# Tuning a minibinder against an Erwinia tRNA sulfurtransferase

The target was a partial tRNA sulfurtransferase from Candidatus Erwinia haradaeae.

Target sequence: MPYIHQTVLYNDKKIKEIKNITNVKAYGPQYVVLDIRAPDEQKQHPLSLDNMLVKSLPFYKLSSQFSTLDQKKYYLLYCEHGIMSRLQTILLNEKGFKNVQAYRSTKK

Starting 78-residue minibinder: SPPSAKERIKEHFKQIEEAAEKLKGLSPEAFEEFQKMFERFKKAVKPAESGEENEEDERDMVEFAEDLIERLQKLLSQ

Predicted starting complex, target first:
Amino acid sequence: MPYIHQTVLYNDKKIKEIKNITNVKAYGPQYVVLDIRAPDEQKQHPLSLDNMLVKSLPFYKLSSQFSTLDQKKYYLLYCEHGIMSRLQTILLNEKGFKNVQAYRSTKK
Amino acid sequence: SPPSAKERIKEHFKQIEEAAEKLKGLSPEAFEEFQKMFERFKKAVKPAESGEENEEDERDMVEFAEDLIERLQKLLSQ
């Protein structure tokens, strides 16, 4: 193996990511935040954004169910640290979906 | 009898762990990030206190595990 892409799992250059945003209103009504955290994490620490539709879709369901979402919308994948959301964006891009982007927040 | 979803997930976890160890030797940064994600996945597979786990969720989890294995195999083959 001549080399490994050093950034395959966490290559920020290839992954569109919204960071440290306290107001996502600027992205307009065609954007939806997907909370991809495990159900227990969602129950323990509910995500609420005043100006944004938040929909639950745990990370392990994305591969099978992302295509059932309204594909005219753009989805911002939320997890607490950005690791799962970046991985899932890579996996969805490989399946041909381009209407998806990782989202990270500094809120806990 | 055919293996249950839980048995398939357990076998996939073994495959994931073996491949991730090889990744560690090639890219410690990728390994560390993968392990953080994998720990969250393992926690999600355990029965939750709500009892909402069902066979459909387990099938989704099996599919995700297979996606991870495929991703790791691509990394190791480059």
């Amino acid at each position: 193996m001549p080399y490994i892409h050093q950034t395959v799992l966490y290559n920020d250059k290839k992954i569109k990511e919204i960071k440290n945003i306290t107001n996502v209103k600027a992205y307009g009504p065609q954007y939806v935040v997907l909370d991809i955290r495990a159900p227990d994490e969602q129950k323990q620490h509910p995500l609420s954004l005043d100006n944004m539709l938040v929909k639950s879709l745990p990370f392990y369901k994305l591969s099978s169910q992302f295509s059932t979402l309204d594909q005219k919308k753009y989805y911002l994948l939320y997890c607490e640290h950005g690791i799962m959301s970046r991985l899932q964006t890579i996996l969805l891009n490989e399946k041909g979906f381009k209407n998806v982007q990782a989202y990270r927040s500094t809120k806990k | 009898s055919p293996p249950s979803a839980k048995e398939r997930i357990k076998e996939h976890f073994k495959q994931i762990e073996e491949a991730a160890e090889k990744l560690k030797g090639l890219s410690p940064e990728a390994f560390e990030e993968f392990q953080k994600m994998f720990e969250r996945f393992k926690k999600a597979v355990k029965p939750a206190e709500s009892g909402e786990e069902n066979e459909e969720d387990e099938r989704d989890m099996v599919e995700f595990a297979e996606d991870l294995i495929e991703r790791l195999q691509k990394l190791l083959s480059q």

All judgements of binding rest on predicted interfaces, so both structures and outcomes were computed, not measured.

## Helix 2 and neighbouring helix 1

Trial 1 made the substitution E33->F and ranked worse than the starting design. The glutamate, in helix 2, had formed a salt bridge with target R86 and lain against L9, Y10 and I83. Phenylalanine instead met target I15, I83 and L87, and the binder moved, losing hydrogen bonds to target H81 and S63. The new hydrophobic contacts apparently did not repay the polar losses.

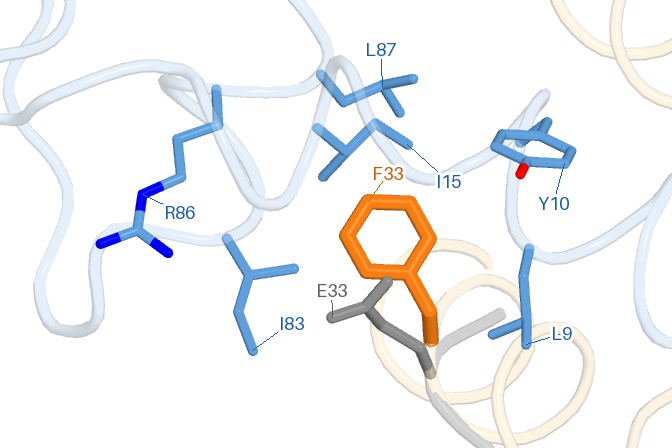
E33->F, with the old side chain gray, the new one orange and target residues, including I15, I83, R86 and L87, blue. Here and below, any dashes link polar atoms that lie close in one sampled model; the text follows the consensus of the predictions, so the two can differ.

In trial 2, A19->L in helix 1 was predicted to improve binding, and this variant became the parent sequence. Neither side chain made a lasting contact with the target, so the contacts do not explain the gain. Leucine may have supported the binder's own fold.

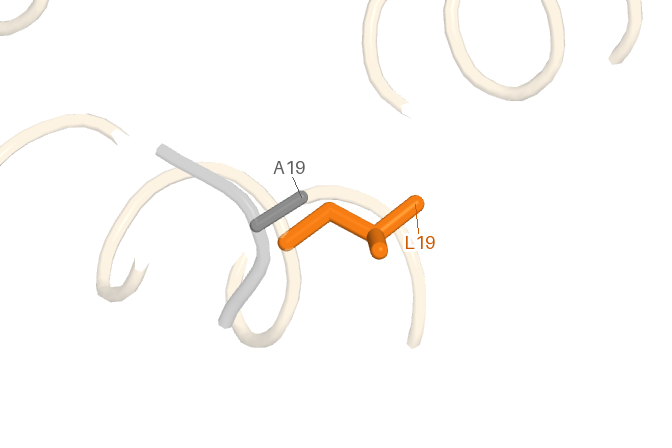
A19->L, with no target residue near enough to draw.

K43->R, in trial 3, left the ranking essentially unchanged and was not kept. Neither lysine nor arginine at this helix 2 position engaged the target consistently.

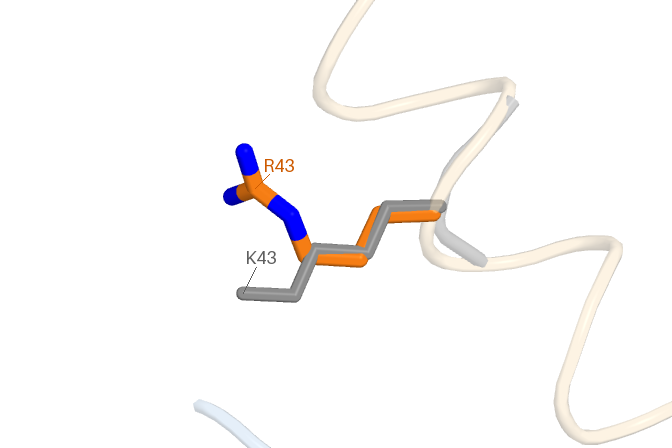
K43->R, with no target residue within drawing range.

## Across the face of helices 2 and 3

Trial 4 combined E33->D, M37->K, F64->W and Q78->I, and ranked far worse than the parent sequence. The shorter aspartate lost the bridge to target R86, while lysine left methionine's place against target M84 and L87 for Y10 and I83. In helix 3, tryptophan kept target F59 and Y60 but traded M84 and L91 for a hydrogen bond to Q88. Poorer coverage of this hydrophobic patch plausibly contributed, though no single substitution can be blamed.

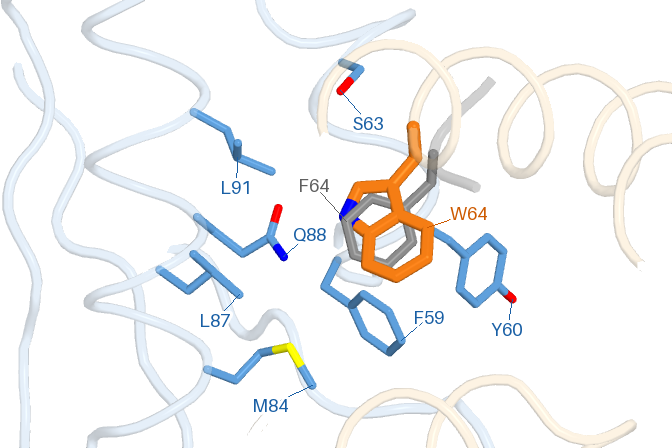
F64->W among target F59, Y60, M84, Q88 and L91.

Together, F34->W, F41->R, E63->D and F64->Y were predicted to impair binding severely in trial 5. The binder could not be placed reliably, leaving its new contacts unknown. Binder F41 and F64 had both rested against target F59, so adding a charge and a hydroxyl there may have been costly.

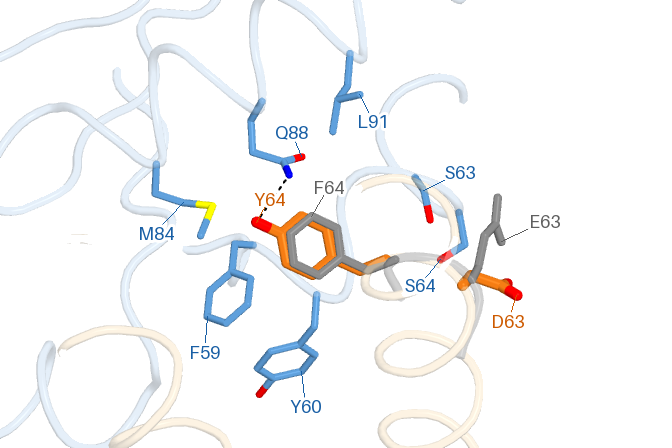
F64->Y and E63->D, with target F59, Y60, S63 and M84.

Trial 6 introduced E29->Q, E33->R, R40->E and L68->F, which ranked much worse. The two charge reversals removed salt bridges to target R86 and E41, although the new R33 paired with target D12. The binder settled differently, and its R71 lost the bridge to target E94. Mismatched charge is a reasonable inference, but it was not tested separately.

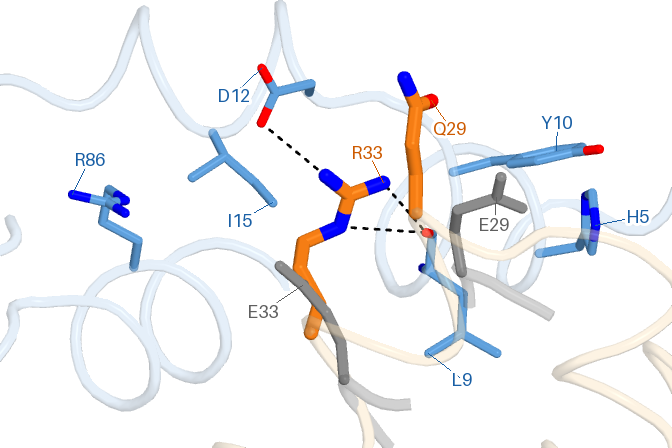
E33->R and E29->Q near target H5, Y10, D12 and R86.

## The binder's tail and the polar edges

With Q78->N, trial 7 ranked about level with the parent sequence, which was retained. The terminal glutamine had only grazed target M1, so little seems to have been lost when asparagine found no stable partner.

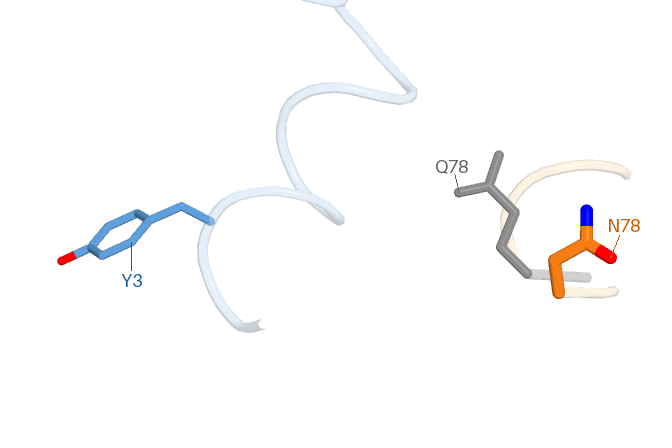
Q78->N beside target Y3.

Trial 8 tested E63->D alone; predicted binding hardly changed, and the substitution was dropped. Shortening this helix 3 side chain removed its hydrogen bond to target S63, suggesting that the bond was dispensable. This substitution by itself was therefore unlikely to explain trial 5.

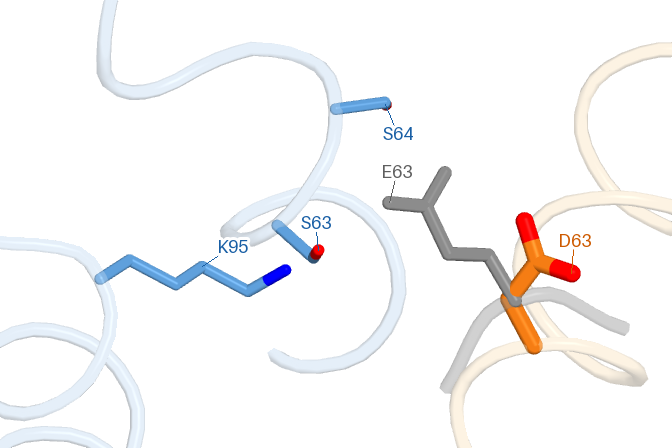
E63->D with target S63, S64 and K95.

A30->Y, F34->M, M61->I and K74->R made up trial 9, which ranked far worse. Tyrosine reached target D12 and I15, isoleucine stayed against target Y60, and arginine gained a salt bridge to target E94. Position 34 gave up only a glancing contact with target L9. These seemingly favorable contacts do not explain the decline.

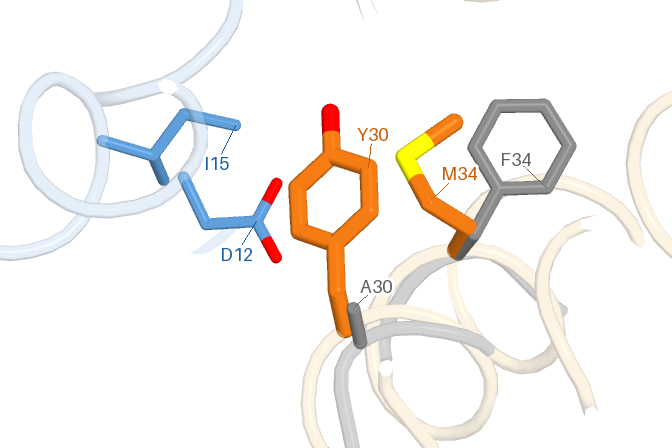
A30->Y and F34->M near target D12 and I15, with the old binder superimposed on the new pose.

In trial 10, E33->K, F41->L, D67->Q and L75->I were predicted to impair binding. Leucine still met target F59, and isoleucine lay against target T7 and V8. Replacing the two acids, however, removed salt bridges to target R86 and K95, which may have outweighed that packing.

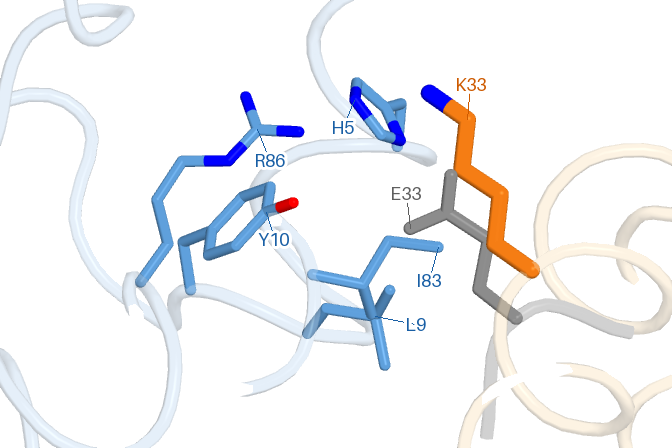
E33->K with target Y10, I83 and R86.

Trial 11 brought R40->L, A44->G, D60->E and D67->G, and the design ranked much worse. No dependable arrangement of the complex emerged. In the parent sequence, binder D60 had bridged to target K61 and hydrogen-bonded to target S64 and Q65, while binder R40 had paired with target E41. The substitutions may have disrupted these links, and two glycines could also have loosened the helices.

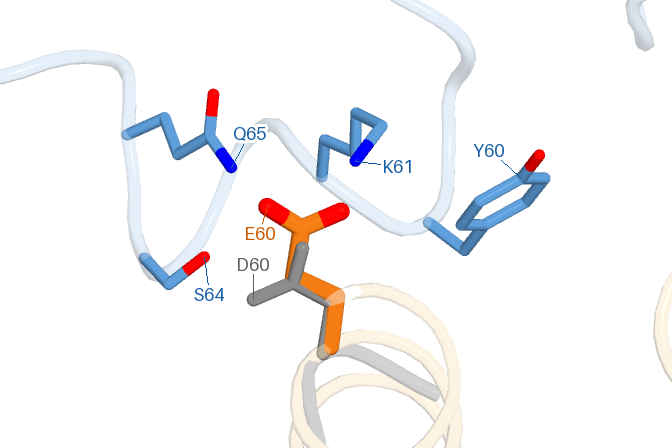
D60->E with target Y60, K61, S64 and Q65, the variant superimposed on the earlier design's pose.

## Around target I83, F59 and Y60

E33->W, the only substitution in trial 12, ranked worse. Tryptophan leaned on target I83 but gave up Y10 and the bridge to R86. As in trial 1, a large aromatic seemed less suitable than glutamate beside this positively charged target residue.

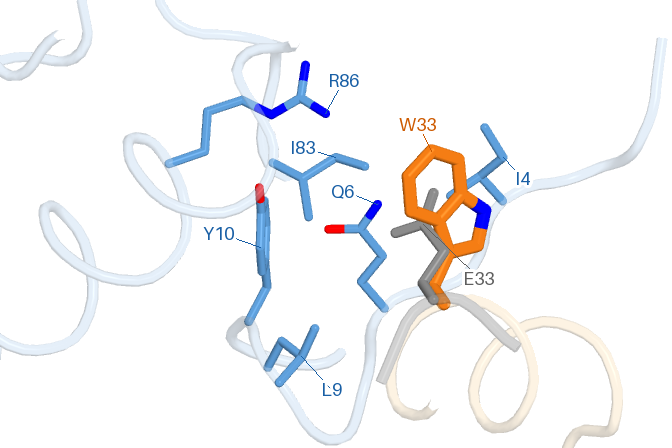
E33->W near target Y10, I83 and R86.

Trial 13 isolated F64->Y, which was predicted to impair binding. The ring kept target F59 and Y60 and gained a hydrogen bond to Q88, but lost M84 and L91. Tryptophan had made the same exchange in trial 4, suggesting that hydrophobic fit mattered more here than an extra hydrogen bond.

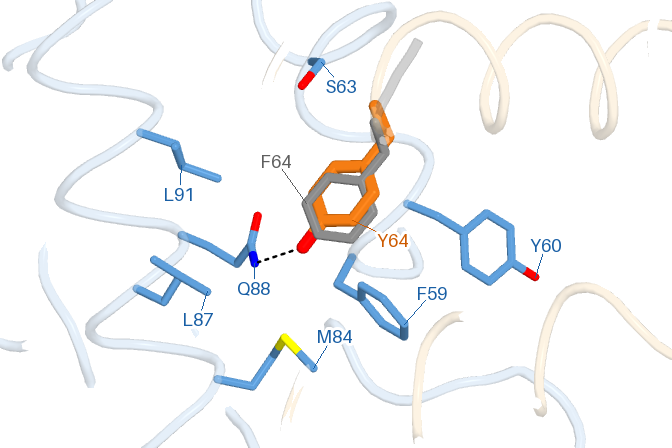
F64->Y among target F59, Y60, M84, Q88 and L91.

For trial 14, F41->N, E63->K, K74->F and Q78->R were combined, and the ranking was far worse. The binder's position was too uncertain for its contacts to be read. Asparagine removed an aromatic partner of target F59, and lysine may have been repelled by nearby target K95, but neither effect was isolated.

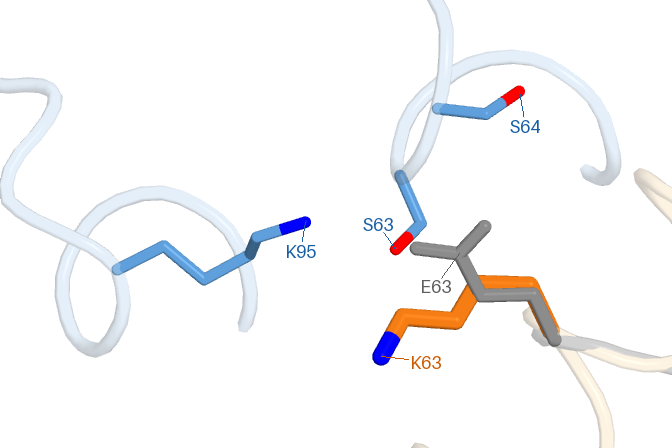
E63->K with target S63, S64 and K95.

Trial 15, with F31->I, A44->Q, D57->M and E63->Q, was predicted to impair binding greatly. Alanine had fitted against target F59 and Y60, whereas the longer Q44 met target A38 and the binder was displaced. Binder positions 57 and 60 both lost their salt bridges to target K61. Crowding and lost charge pairing could each have contributed.

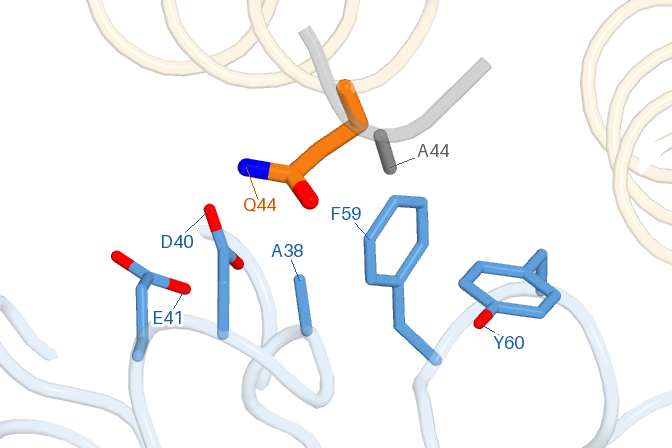
A44->Q near target A38, F59 and Y60.

Trial 16 combined E32->R, K43->R, P47->V and D67->T; it ranked better, and all four were kept. Binder R43 now formed a salt bridge with target D40, and valine sat against that same aspartate, which proline had only brushed. Threonine exchanged polar links to target S63 and K95 for contact with L91, while binder R32 had no steady partner. Elsewhere, binder A44 and F64 lost target Y60, and binder D60 lost its bridge to target K61.

Since K43->R alone had been neutral, its new bridge probably depended on the other substitutions. Removing proline may have regularized helix 2, but the gain belongs to the group.

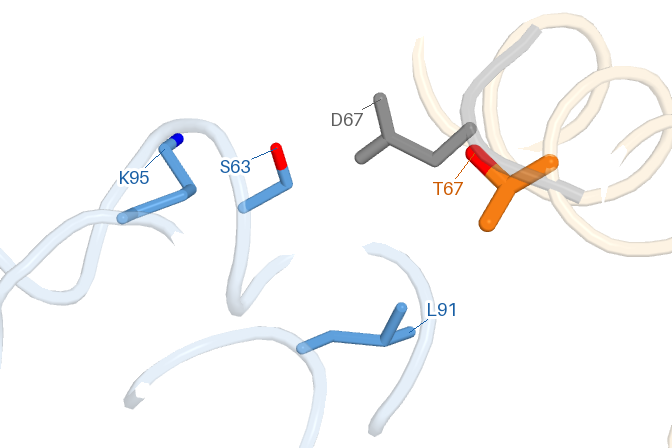
D67->T with target S63, L91 and K95.

## The interface as a whole

The best design came from trial 16 and carried A19->L, E32->R, K43->R, P47->V and D67->T. It ranked better than the start, and its interface was predicted with confidence.

Final sequence: SPPSAKERIKEHFKQIEELAEKLKGLSPEAFREFQKMFERFKRAVKVAESGEENEEDERDMVEFAETLIERLQKLLSQ

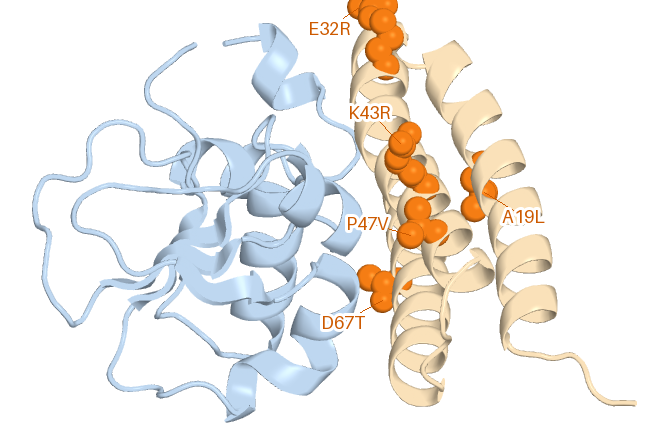
The final complex, with the target pale blue, the binder pale orange and side chains that differ from the start as orange spheres.

The predictions favor a hydrophobic centre, with binder F41 and a small A44 against target F59, binder M37 and F64 against target M84, and binder M61 against target Y60. Phenylalanine is preferred to tyrosine at position 64; evidence for the others comes only from contacts and grouped substitutions.

Around that centre, they favor complementary charges: binder R40 with target E41 and E80, R43 with target D40, D57 with target K61, and R71 with target E94. Binder D60 adds a hydrogen bond to target S64. Glutamate is preferred to aromatics at position 33, although its bridge to target R86 was absent from the final model. Leucine is favored at 19, away from the interface, and V47 and T67 are supported as part of their group.

The predictions argue against large aromatics at binder position 33 and polar ring groups at 64. Less certainly, they discourage polar residues at 41, bulk at 44 and loss of the positive charge at 40. Added contacts alone were no guarantee of better predicted binding.